Engineer: The target is a SnoaL-like domain-containing protein.

Target sequence: MSAIDVALRFVDRINARDVDGMVALMSERHRFVDSGGEEHVGRERMRQGWEQYFRMVPDYRVEVDESFAAGSIVVLLGTARGTYSRDGTLRPEDAWSTPAAWRAAISGGCVEEWRVYADNEPIRQRMADGPP

Starting minibinder: MSKSERSRSRYLLAKELKKRYIAYLKAQGVEDAENALYALKTAEEFEEFLKKHLPEVKLSPNEVVEVWHRMMASPFT

Here is the predicted structure of the unmutated complex.
Amino acid sequence: MSAIDVALRFVDRINARDVDGMVALMSERHRFVDSGGEEHVGRERMRQGWEQYFRMVPDYRVEVDESFAAGSIVVLLGTARGTYSRDGTLRPEDAWSTPAAWRAAISGGCVEEWRVYADNEPIRQRMADGPP
Amino acid sequence: MSKSERSRSRYLLAKELKKRYIAYLKAQGVEDAENALYALKTAEEFEEFLKKHLPEVKLSPNEVVEVWHRMMASPFT
């Protein structure tokens, strides 16, 4: 599989909200770099984080418009979207989207690093909006 | 207060309370407190922590969920 194929397979698992499938594509010391630049390491840390995120945004989706590769480095450009949920219910007014890019470092057919470039202000505003 | 100001205020509060919870875990002798934080599985558990250890923090039920979400999902938000 090419580096792009591995990165897109990881996106496919995100869009299926298949945390086990995502972890199976991670290297043992998988590194997640969030939009604020903070690093989080390890499959178990990632399992916990993605499980929690899919509870908060049950319809989270990555839409890839363009993909590029230079050796084992893949860059994906597109849109992240979802609906913020406090209790599992989805209200249309809590929907958000943001332009995004992802940098994936591929090694041995696994995602060694997943790095997010996005402005999270849209979801932060949904979190701050309370129902009447 | 504007929506952006409320959002920033809740963001900053979540960062402070995350730090306080990690410090609490360290004081309890929990190894790797920063990872152990993510064992906090429910907003109800978080609310119980606030009532017992930080009673000065006054949050409505919806605010407790929001702050807990920001604490637990900070790598993705």
């Amino acid at each position: 599989m090419s580096a792009i194929d591995v990165a897109l397979r990881f996106v496919d698992r995100i869009n299926a909200r298949d945390v086990d499938g995502m972890v199976a594509l991670m290297s043992e010391r998988h590194r997640f770099v969030d939009s604020g630049g903070e690093e989080h390491v390890g499959r178990e840390r990632m399992r916990q984080g993605w499980e929690q995120y899919f509870r908060m945004v049950p319809d989270y989706r990555v839409e890839v418009d363009e993909s590029f590769a230079a050796g084992s480095i893949v860059v994906l450009l597109g849109t992240a979207r979802g609906t913020y949920s406090r209790d599992g219910t989805l209200r249309p007014e809590d929907a958000w989207s943001t332009p995004a890019a992802w940098r994936a470092a591929i090694s041995g057919g696994c995602v060694e690093e997943w790095r997010v470039y996005a402005d999270n202000e849209p979801i932060r505003q949904r979190m701050a909006d309370g129902p009447p | 207060m504007s929506k952006s100001e409320r959002s920033r205020s809740r963001y900053l509060l979540a960062k402070e309370l995350k730090k306080r919870y990690i410090a609490y875990l360290k004081a309890q002798g929990v190894e790797d407190a920063e990872n152990a934080l993510y064992a906090l599985k429910t907003a109800e558990e978080f609310e119980e922590f606030l009532k017992k250890h930080l009673p000065e923090v006054k949050l409505s039920p919806n605010e407790v969920v929001e702050v807990w979400h920001r604490m637990m999902a900070s790598p993705f938000t």

Analyst: Every structure and binding effect here is a prediction rather than a measurement.

Engineer: The first trial is S4K/H69R. Binder Ser4 grazes target Glu121 and Gln125, while His69 rests against Met56 and hydrogen-bonds to Tyr84. Do these substitutions weaken predicted binding?

Analyst: Yes, greatly. No reliable pose emerges. Arginine may fit poorly in histidine's place, but either substitution could be responsible.

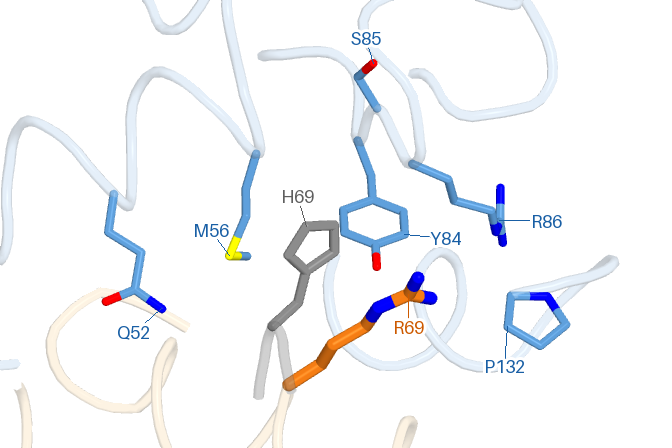
H69R near target Met56 and Tyr84, with the old side chain gray, the new orange and target residues blue. The close-ups each come from a single predicted structure, whose polar contacts are dashed; some don't hold up in repeat predictions, and the text doesn't count them.

Engineer: Binder Lys3 touches target Gln125 and salt-bridges Asp129; Asn35 brushes Arg45. Is K3L/N35D a worse predicted binder than the incumbent, our best design so far?

Analyst: No, about the same. Leu3 lies against target Gln125, Ala128 and Asp129, and binder Arg6 takes over the salt bridge, perhaps compensating. Asp35 finds no lasting partner.

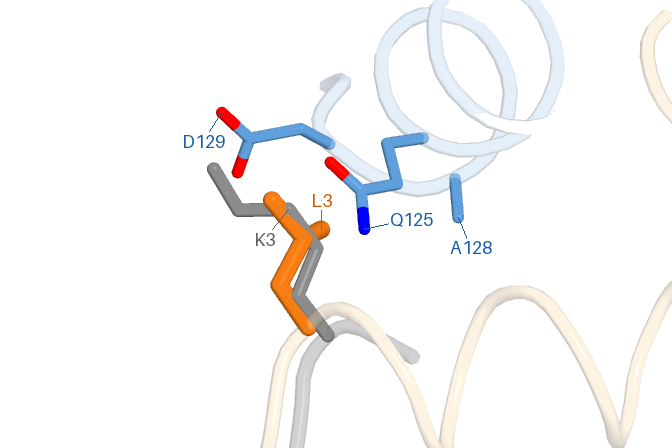
K3L beside target Gln125, Ala128 and Asp129.

Engineer: Binder Glu66 contacts target Met127, and Met72 contacts Gln52. How does E66Y/M72Y alter the interaction?

Analyst: It is predicted to diminish. The rings may crowd the interface, though the pose is too uncertain to tell.

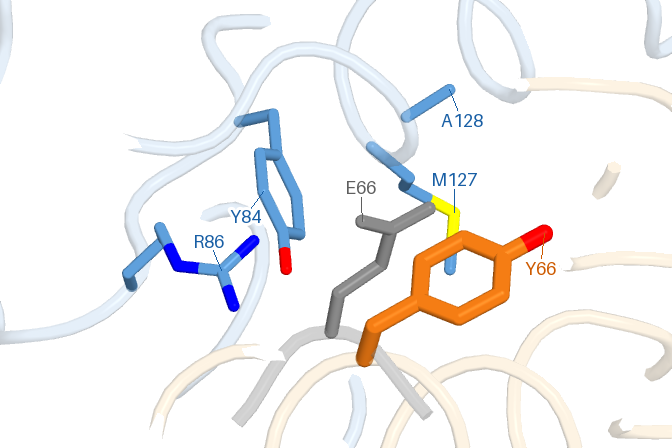
E66Y near target Arg86 and Met127.

Engineer: Binder Ser7 meets target Arg124, and Asn62 meets Pro131. Does S7H/N62V weaken binding?

Analyst: Yes, in the prediction. Without a dependable pose, the cause stays open.

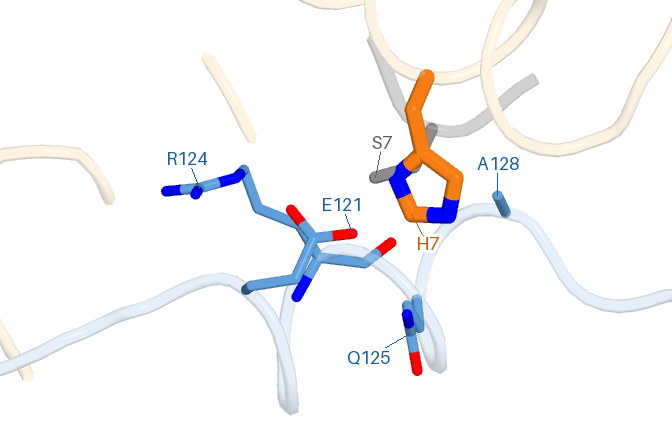
S7H near target Glu121 and Arg124.

Engineer: Binder Tyr38 leans on target Arg45; Arg70 touches Met127 and hydrogen-bonds to Arg124's backbone. Is Y38F/R70K worse than the incumbent?

Analyst: No, it is expected to bind similarly. Phe38 shifts to target Gln48 and Gly49. Lys70 keeps arginine's contacts, which may explain the tolerance.

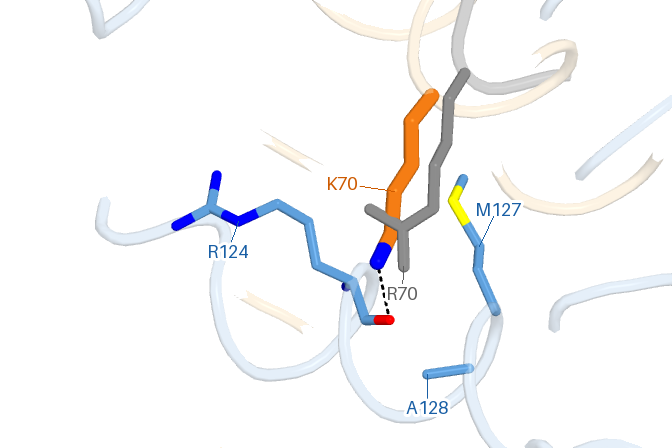
R70K beside target Arg124 and Met127.

Engineer: Binder Ala73 touches target Met56, and Phe76 sits against Phe32, Gly49, Trp50 and Tyr53. What does A73W/F76V do to the interaction?

Analyst: It is greatly enhanced in the prediction, making this the incumbent. The binder's tail rearranges. Trp73 takes over much of phenylalanine's site, contacting target Phe32, Asp34, His40, Met46, Gly49 and Trp50. Val76 moves to Trp96, Thr98 and Ala118, its backbone hydrogen-bonding to Ser35 and Asn120. Together they probably fill two largely nonpolar sites instead of one.

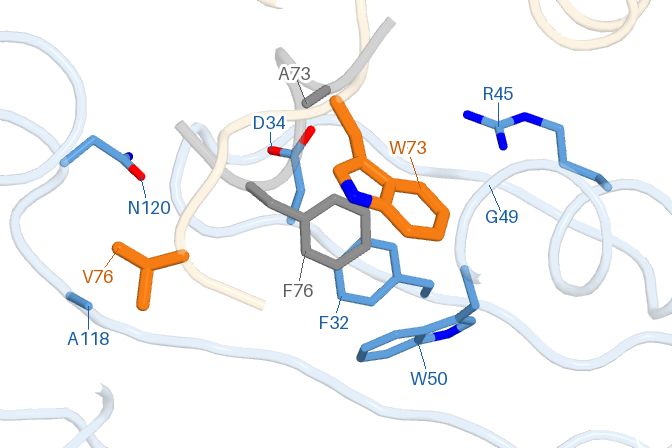
A73W/F76V near target Phe32, Trp50 and Asn120, with the old binder laid onto the new pose.

Engineer: Binder Asn35 skims target Val41, Arg45 and Gln48, while Glu66 still contacts Met127. Does N35A/E66N weaken binding?

Analyst: No, predicted binding looks unaffected. Both new residues make only glancing contact, but binder Asp32 and Glu34 gain salt bridges to target Arg45, possibly offsetting any loss.

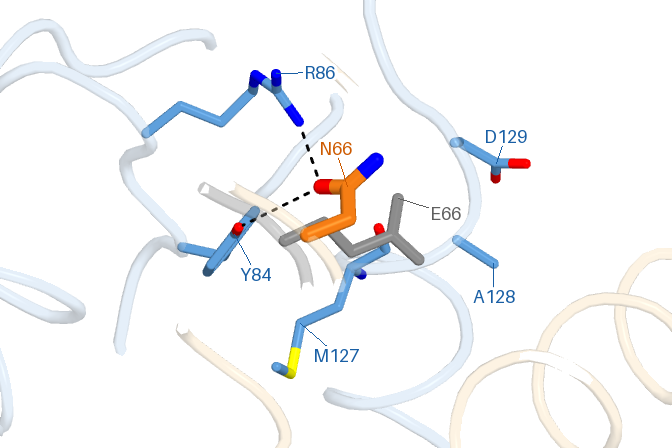
E66N near target Tyr84, Arg86 and Met127.

Engineer: Binder Ser7 now hydrogen-bonds to target Arg124's backbone, and Lys18 pairs with Glu38. Is S7D/K18A worse than the incumbent?

Analyst: Yes, it is predicted to bind worse. Both interactions disappear, and Asp7 sits near target Glu121, where like charges probably repel.

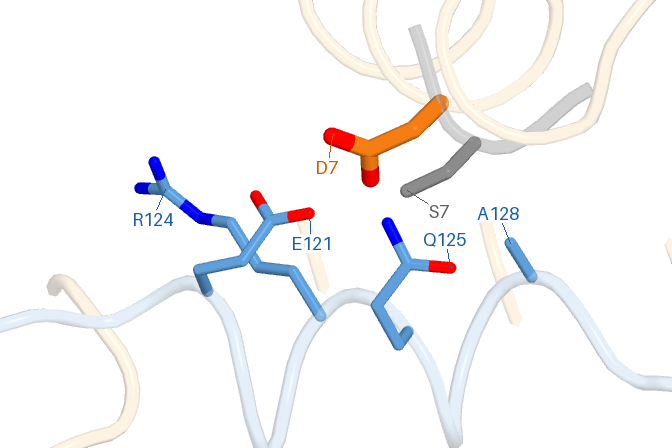
S7D beside target Glu121 and Arg124.

Engineer: Binder Arg6 grazes target Asp129, and Lys15 has no regular partner. How does R6Y/K15F change the interaction?

Analyst: The computed interaction is diminished. Tyr6 reaches target Ala128, Phe15 stays unengaged, and binder Lys3 slips off Gln125. These small shifts offer no clear explanation.

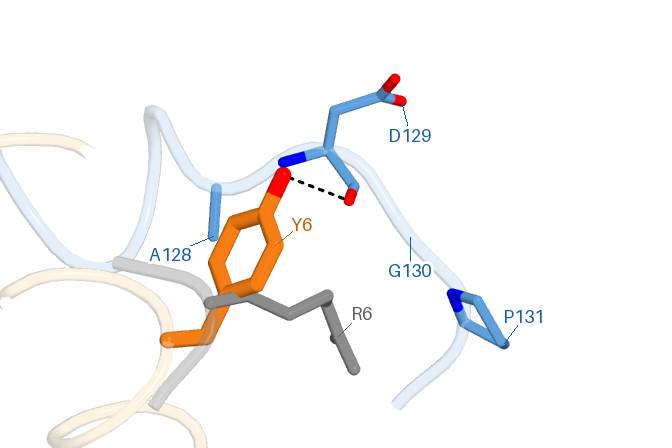
R6Y near target Ala128 and Asp129.

Engineer: Does R6K/Y38Q weaken binding, given binder Arg6's light touch on target Asp129 and Tyr38's contact with Arg45?

Analyst: Yes, it is predicted to. Lys6 remains peripheral. Gln38 keeps target Arg45 and adds a backbone hydrogen bond to Gln52, but may miss the ring's broad packing surface.

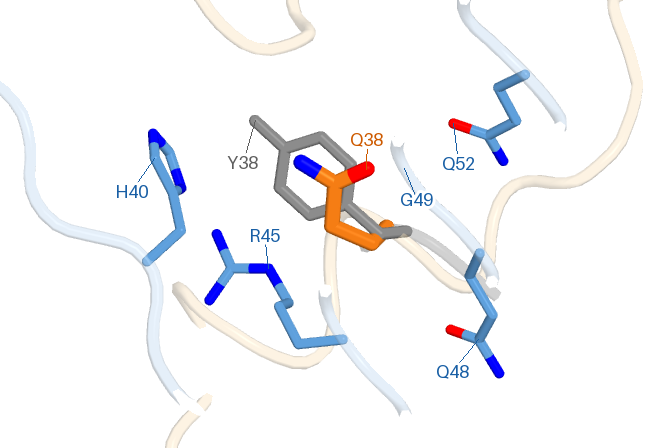
Y38Q near target Arg45 and Gln52.

Engineer: Binder Val65 touches target Arg86, and Tyr38 touches Arg45. Is Y38F/V65F worse than the incumbent?

Analyst: Yes, far worse in the prediction. Phe38 moves to target Gln48, Gly49 and Gln52. Phe65 adds Met127, which binder Glu66 loses, while binder Ser7 and Tyr11 lose contacts with Arg124. Y38F was tolerated in an earlier pairing, so I suspect Phe65's bulk, though the background differs.

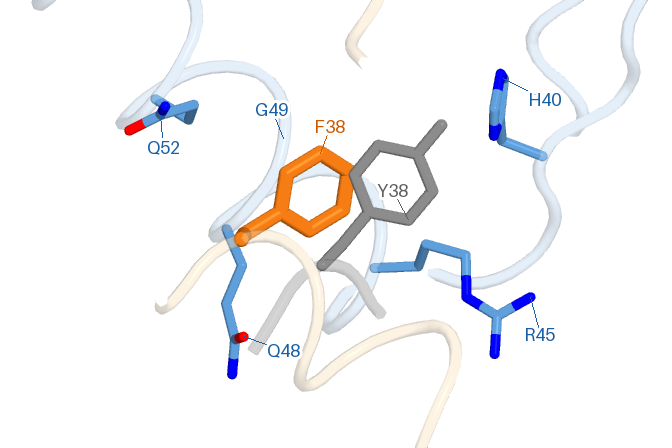
Y38F near target Gln48, Gly49 and Gln52.

Engineer: Binder Tyr11 rests on target Arg124, and Val65 on Arg86. How does Y11W/V65E affect the interaction?

Analyst: It is predicted to diminish sharply. Trp11 keeps its partner, but Glu65 hardly reaches target Arg86 despite the opposite charge. Compact, nonpolar valine may fit best, although neither trial isolates it.

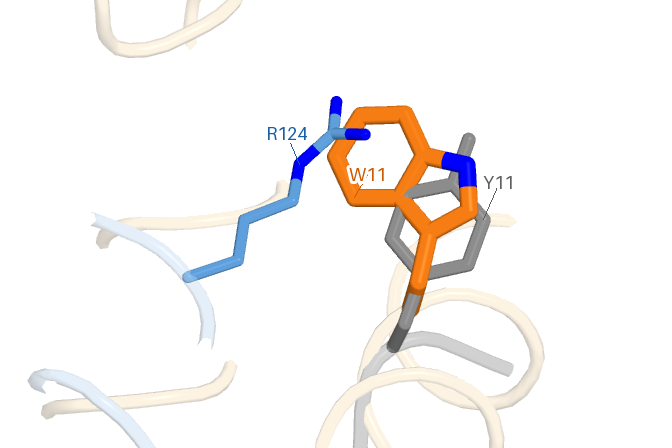
Y11W beside target Arg124.

Engineer: Binder Lys41 brushes target Gln48, Glu51, Gln52 and Arg55; Val76 nestles against Trp96, Thr98, Ala118 and Asn120. Does K41W/V76S weaken binding?

Analyst: Yes, predicted binding falls steeply. Trp41 only skims target Gln52. Ser76 adds hydrogen bonds to Asp119 and Asn120 but leaves Trp96, Thr98 and Ala118, suggesting that polar bonds cannot replace this packing.

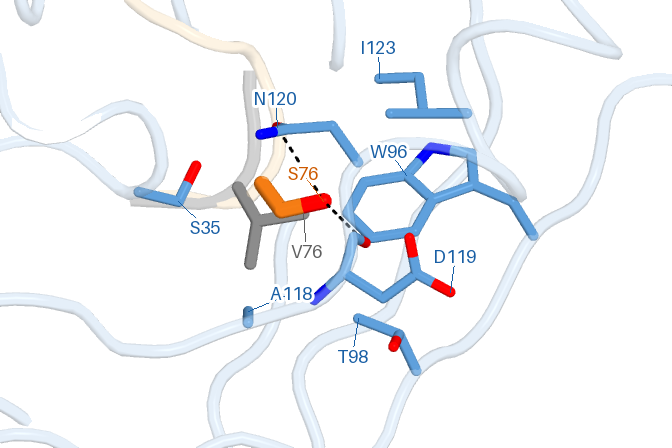
V76S near target Trp96, Asp119 and Asn120.

Engineer: Next to Val76 in that site, binder Thr77 touches target Phe32, Trp50 and Tyr53, its backbone bonding to Tyr60, Trp102 and Trp114. Is V76W/T77W worse than the incumbent?

Analyst: Yes, it is expected to bind worse. Trp76 takes the site around target Phe32 and His40, displacing binder Trp73, while Trp77 lies against Tyr53, Tyr60 and Trp96. Three tryptophans seem too many for this arrangement.

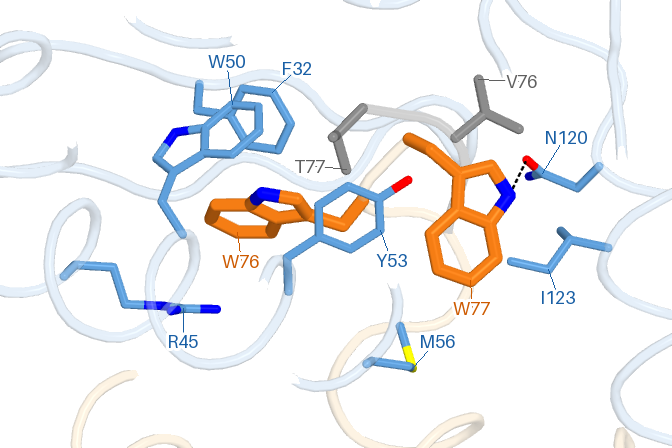
V76W/T77W near target Phe32, Trp50 and Tyr53, with the old binder laid onto the new pose.

Engineer: Binder Asn35 skims target Arg45, and Thr77 sits among those aromatic residues. How does N35D/T77S alter the interaction?

Analyst: It is predicted to be enhanced, and this becomes the incumbent. Binder Asp35 and Glu34 both salt-bridge target Arg45, though Lys18 loses Glu38. Ser77 fits against Trp50, Tyr53 and Tyr60, keeping backbone bonds to Tyr60 and Trp114. Charge pairing may help, but N35D made no such bridge earlier, and the smaller serine could matter too.

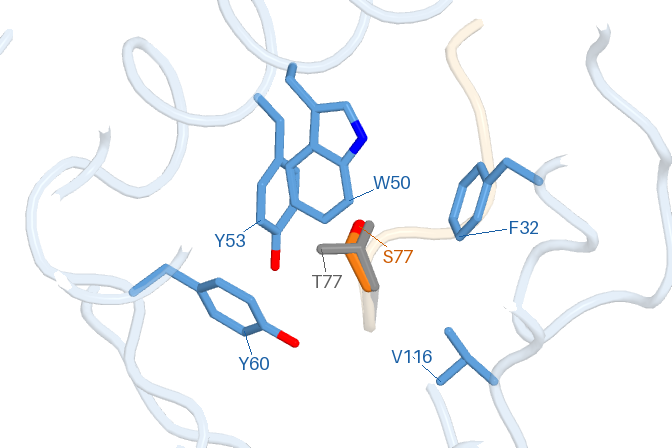
T77S beside target Trp50, Tyr53 and Tyr60.

Engineer: Binder His69 still contacts target Met56 and Tyr84, and Val76 sits by Trp96 and Ala118. Does H69V/V76Y weaken binding?

Analyst: Yes, severely in the prediction, with no trustworthy pose. Valine cannot make histidine's hydrogen bond, and tyrosine may be too large at 76; either could contribute.

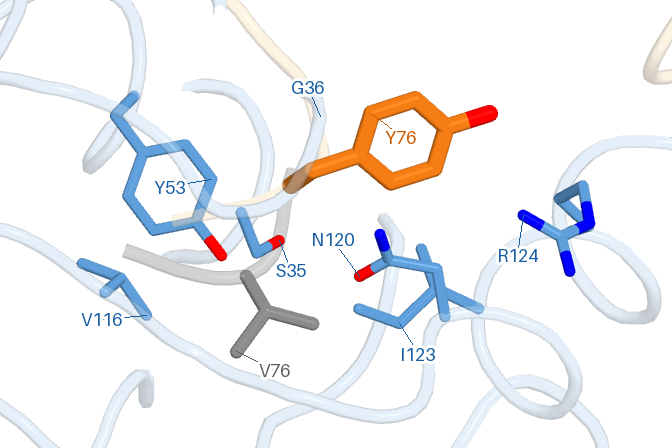
V76Y near target Ser35, Tyr53 and Asn120.

Engineer: Binder Ser60 grazes target Pro132, while Trp73 spans Phe32, Asp34, His40, Met46, Gly49 and Trp50. Is S60D/W73F worse than the incumbent?

Analyst: Yes, it is predicted to bind far worse. Asp60 has no stable contact, and Phe73 misses target Asp34 and Trp50. The smaller ring probably underfills the site, though S60D may share responsibility.

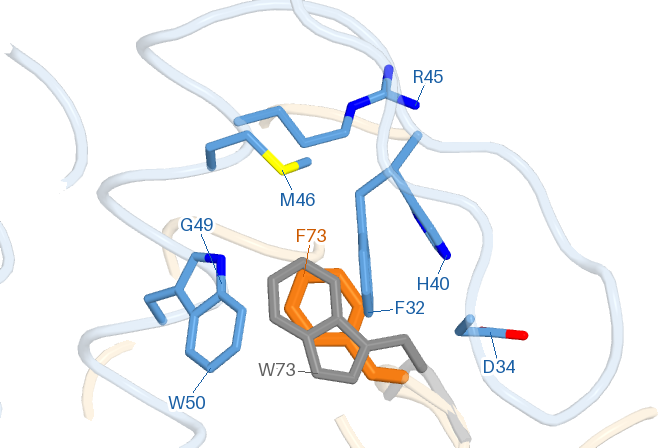
W73F near target Phe32, Asp34 and Trp50.

Engineer: Which design is best overall?

Analyst: The one carrying N35D/A73W/F76V/T77S, predicted to bind far better than the start, with a confident interface.

Final sequence: MSKSERSRSRYLLAKELKKRYIAYLKAQGVEDAEDALYALKTAEEFEEFLKKHLPEVKLSPNEVVEVWHRMMWSPVS

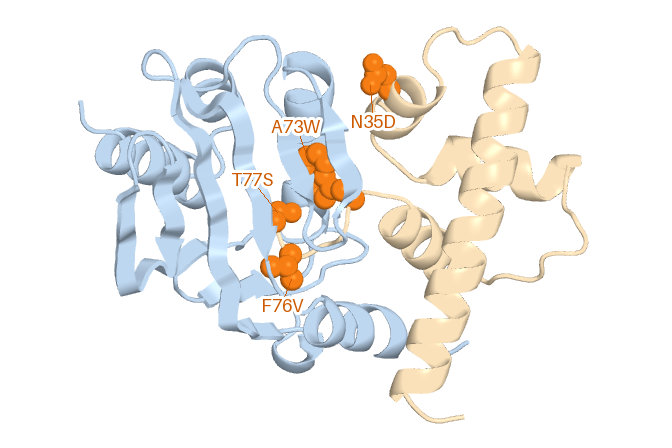
The final complex, with the target pale blue, the binder pale orange and side chains that differ from the start as orange spheres.

Engineer: What does this target want from a binder?

Analyst: The predictions favor a closely fitted tail: tryptophan at 73 against target Phe32, Met46 and Trp50, a small nonpolar residue at 76 by Trp96 and Ala118, and a small residue at 77, with the tail's backbone supplying hydrogen bonds. Around it, they favor acidic residues at 34 and 35 facing target Arg45, histidine at 69 by Tyr84, valine at 65 by Arg86, and Ser7 and Tyr11 by Arg124.

They discourage shrinking 73, making 76 polar, crowding 76 and 77 with rings, adding bulk or charge at 65, and placing an acid near target Glu121. Because substitutions came in pairs, each single-position preference remains an inference.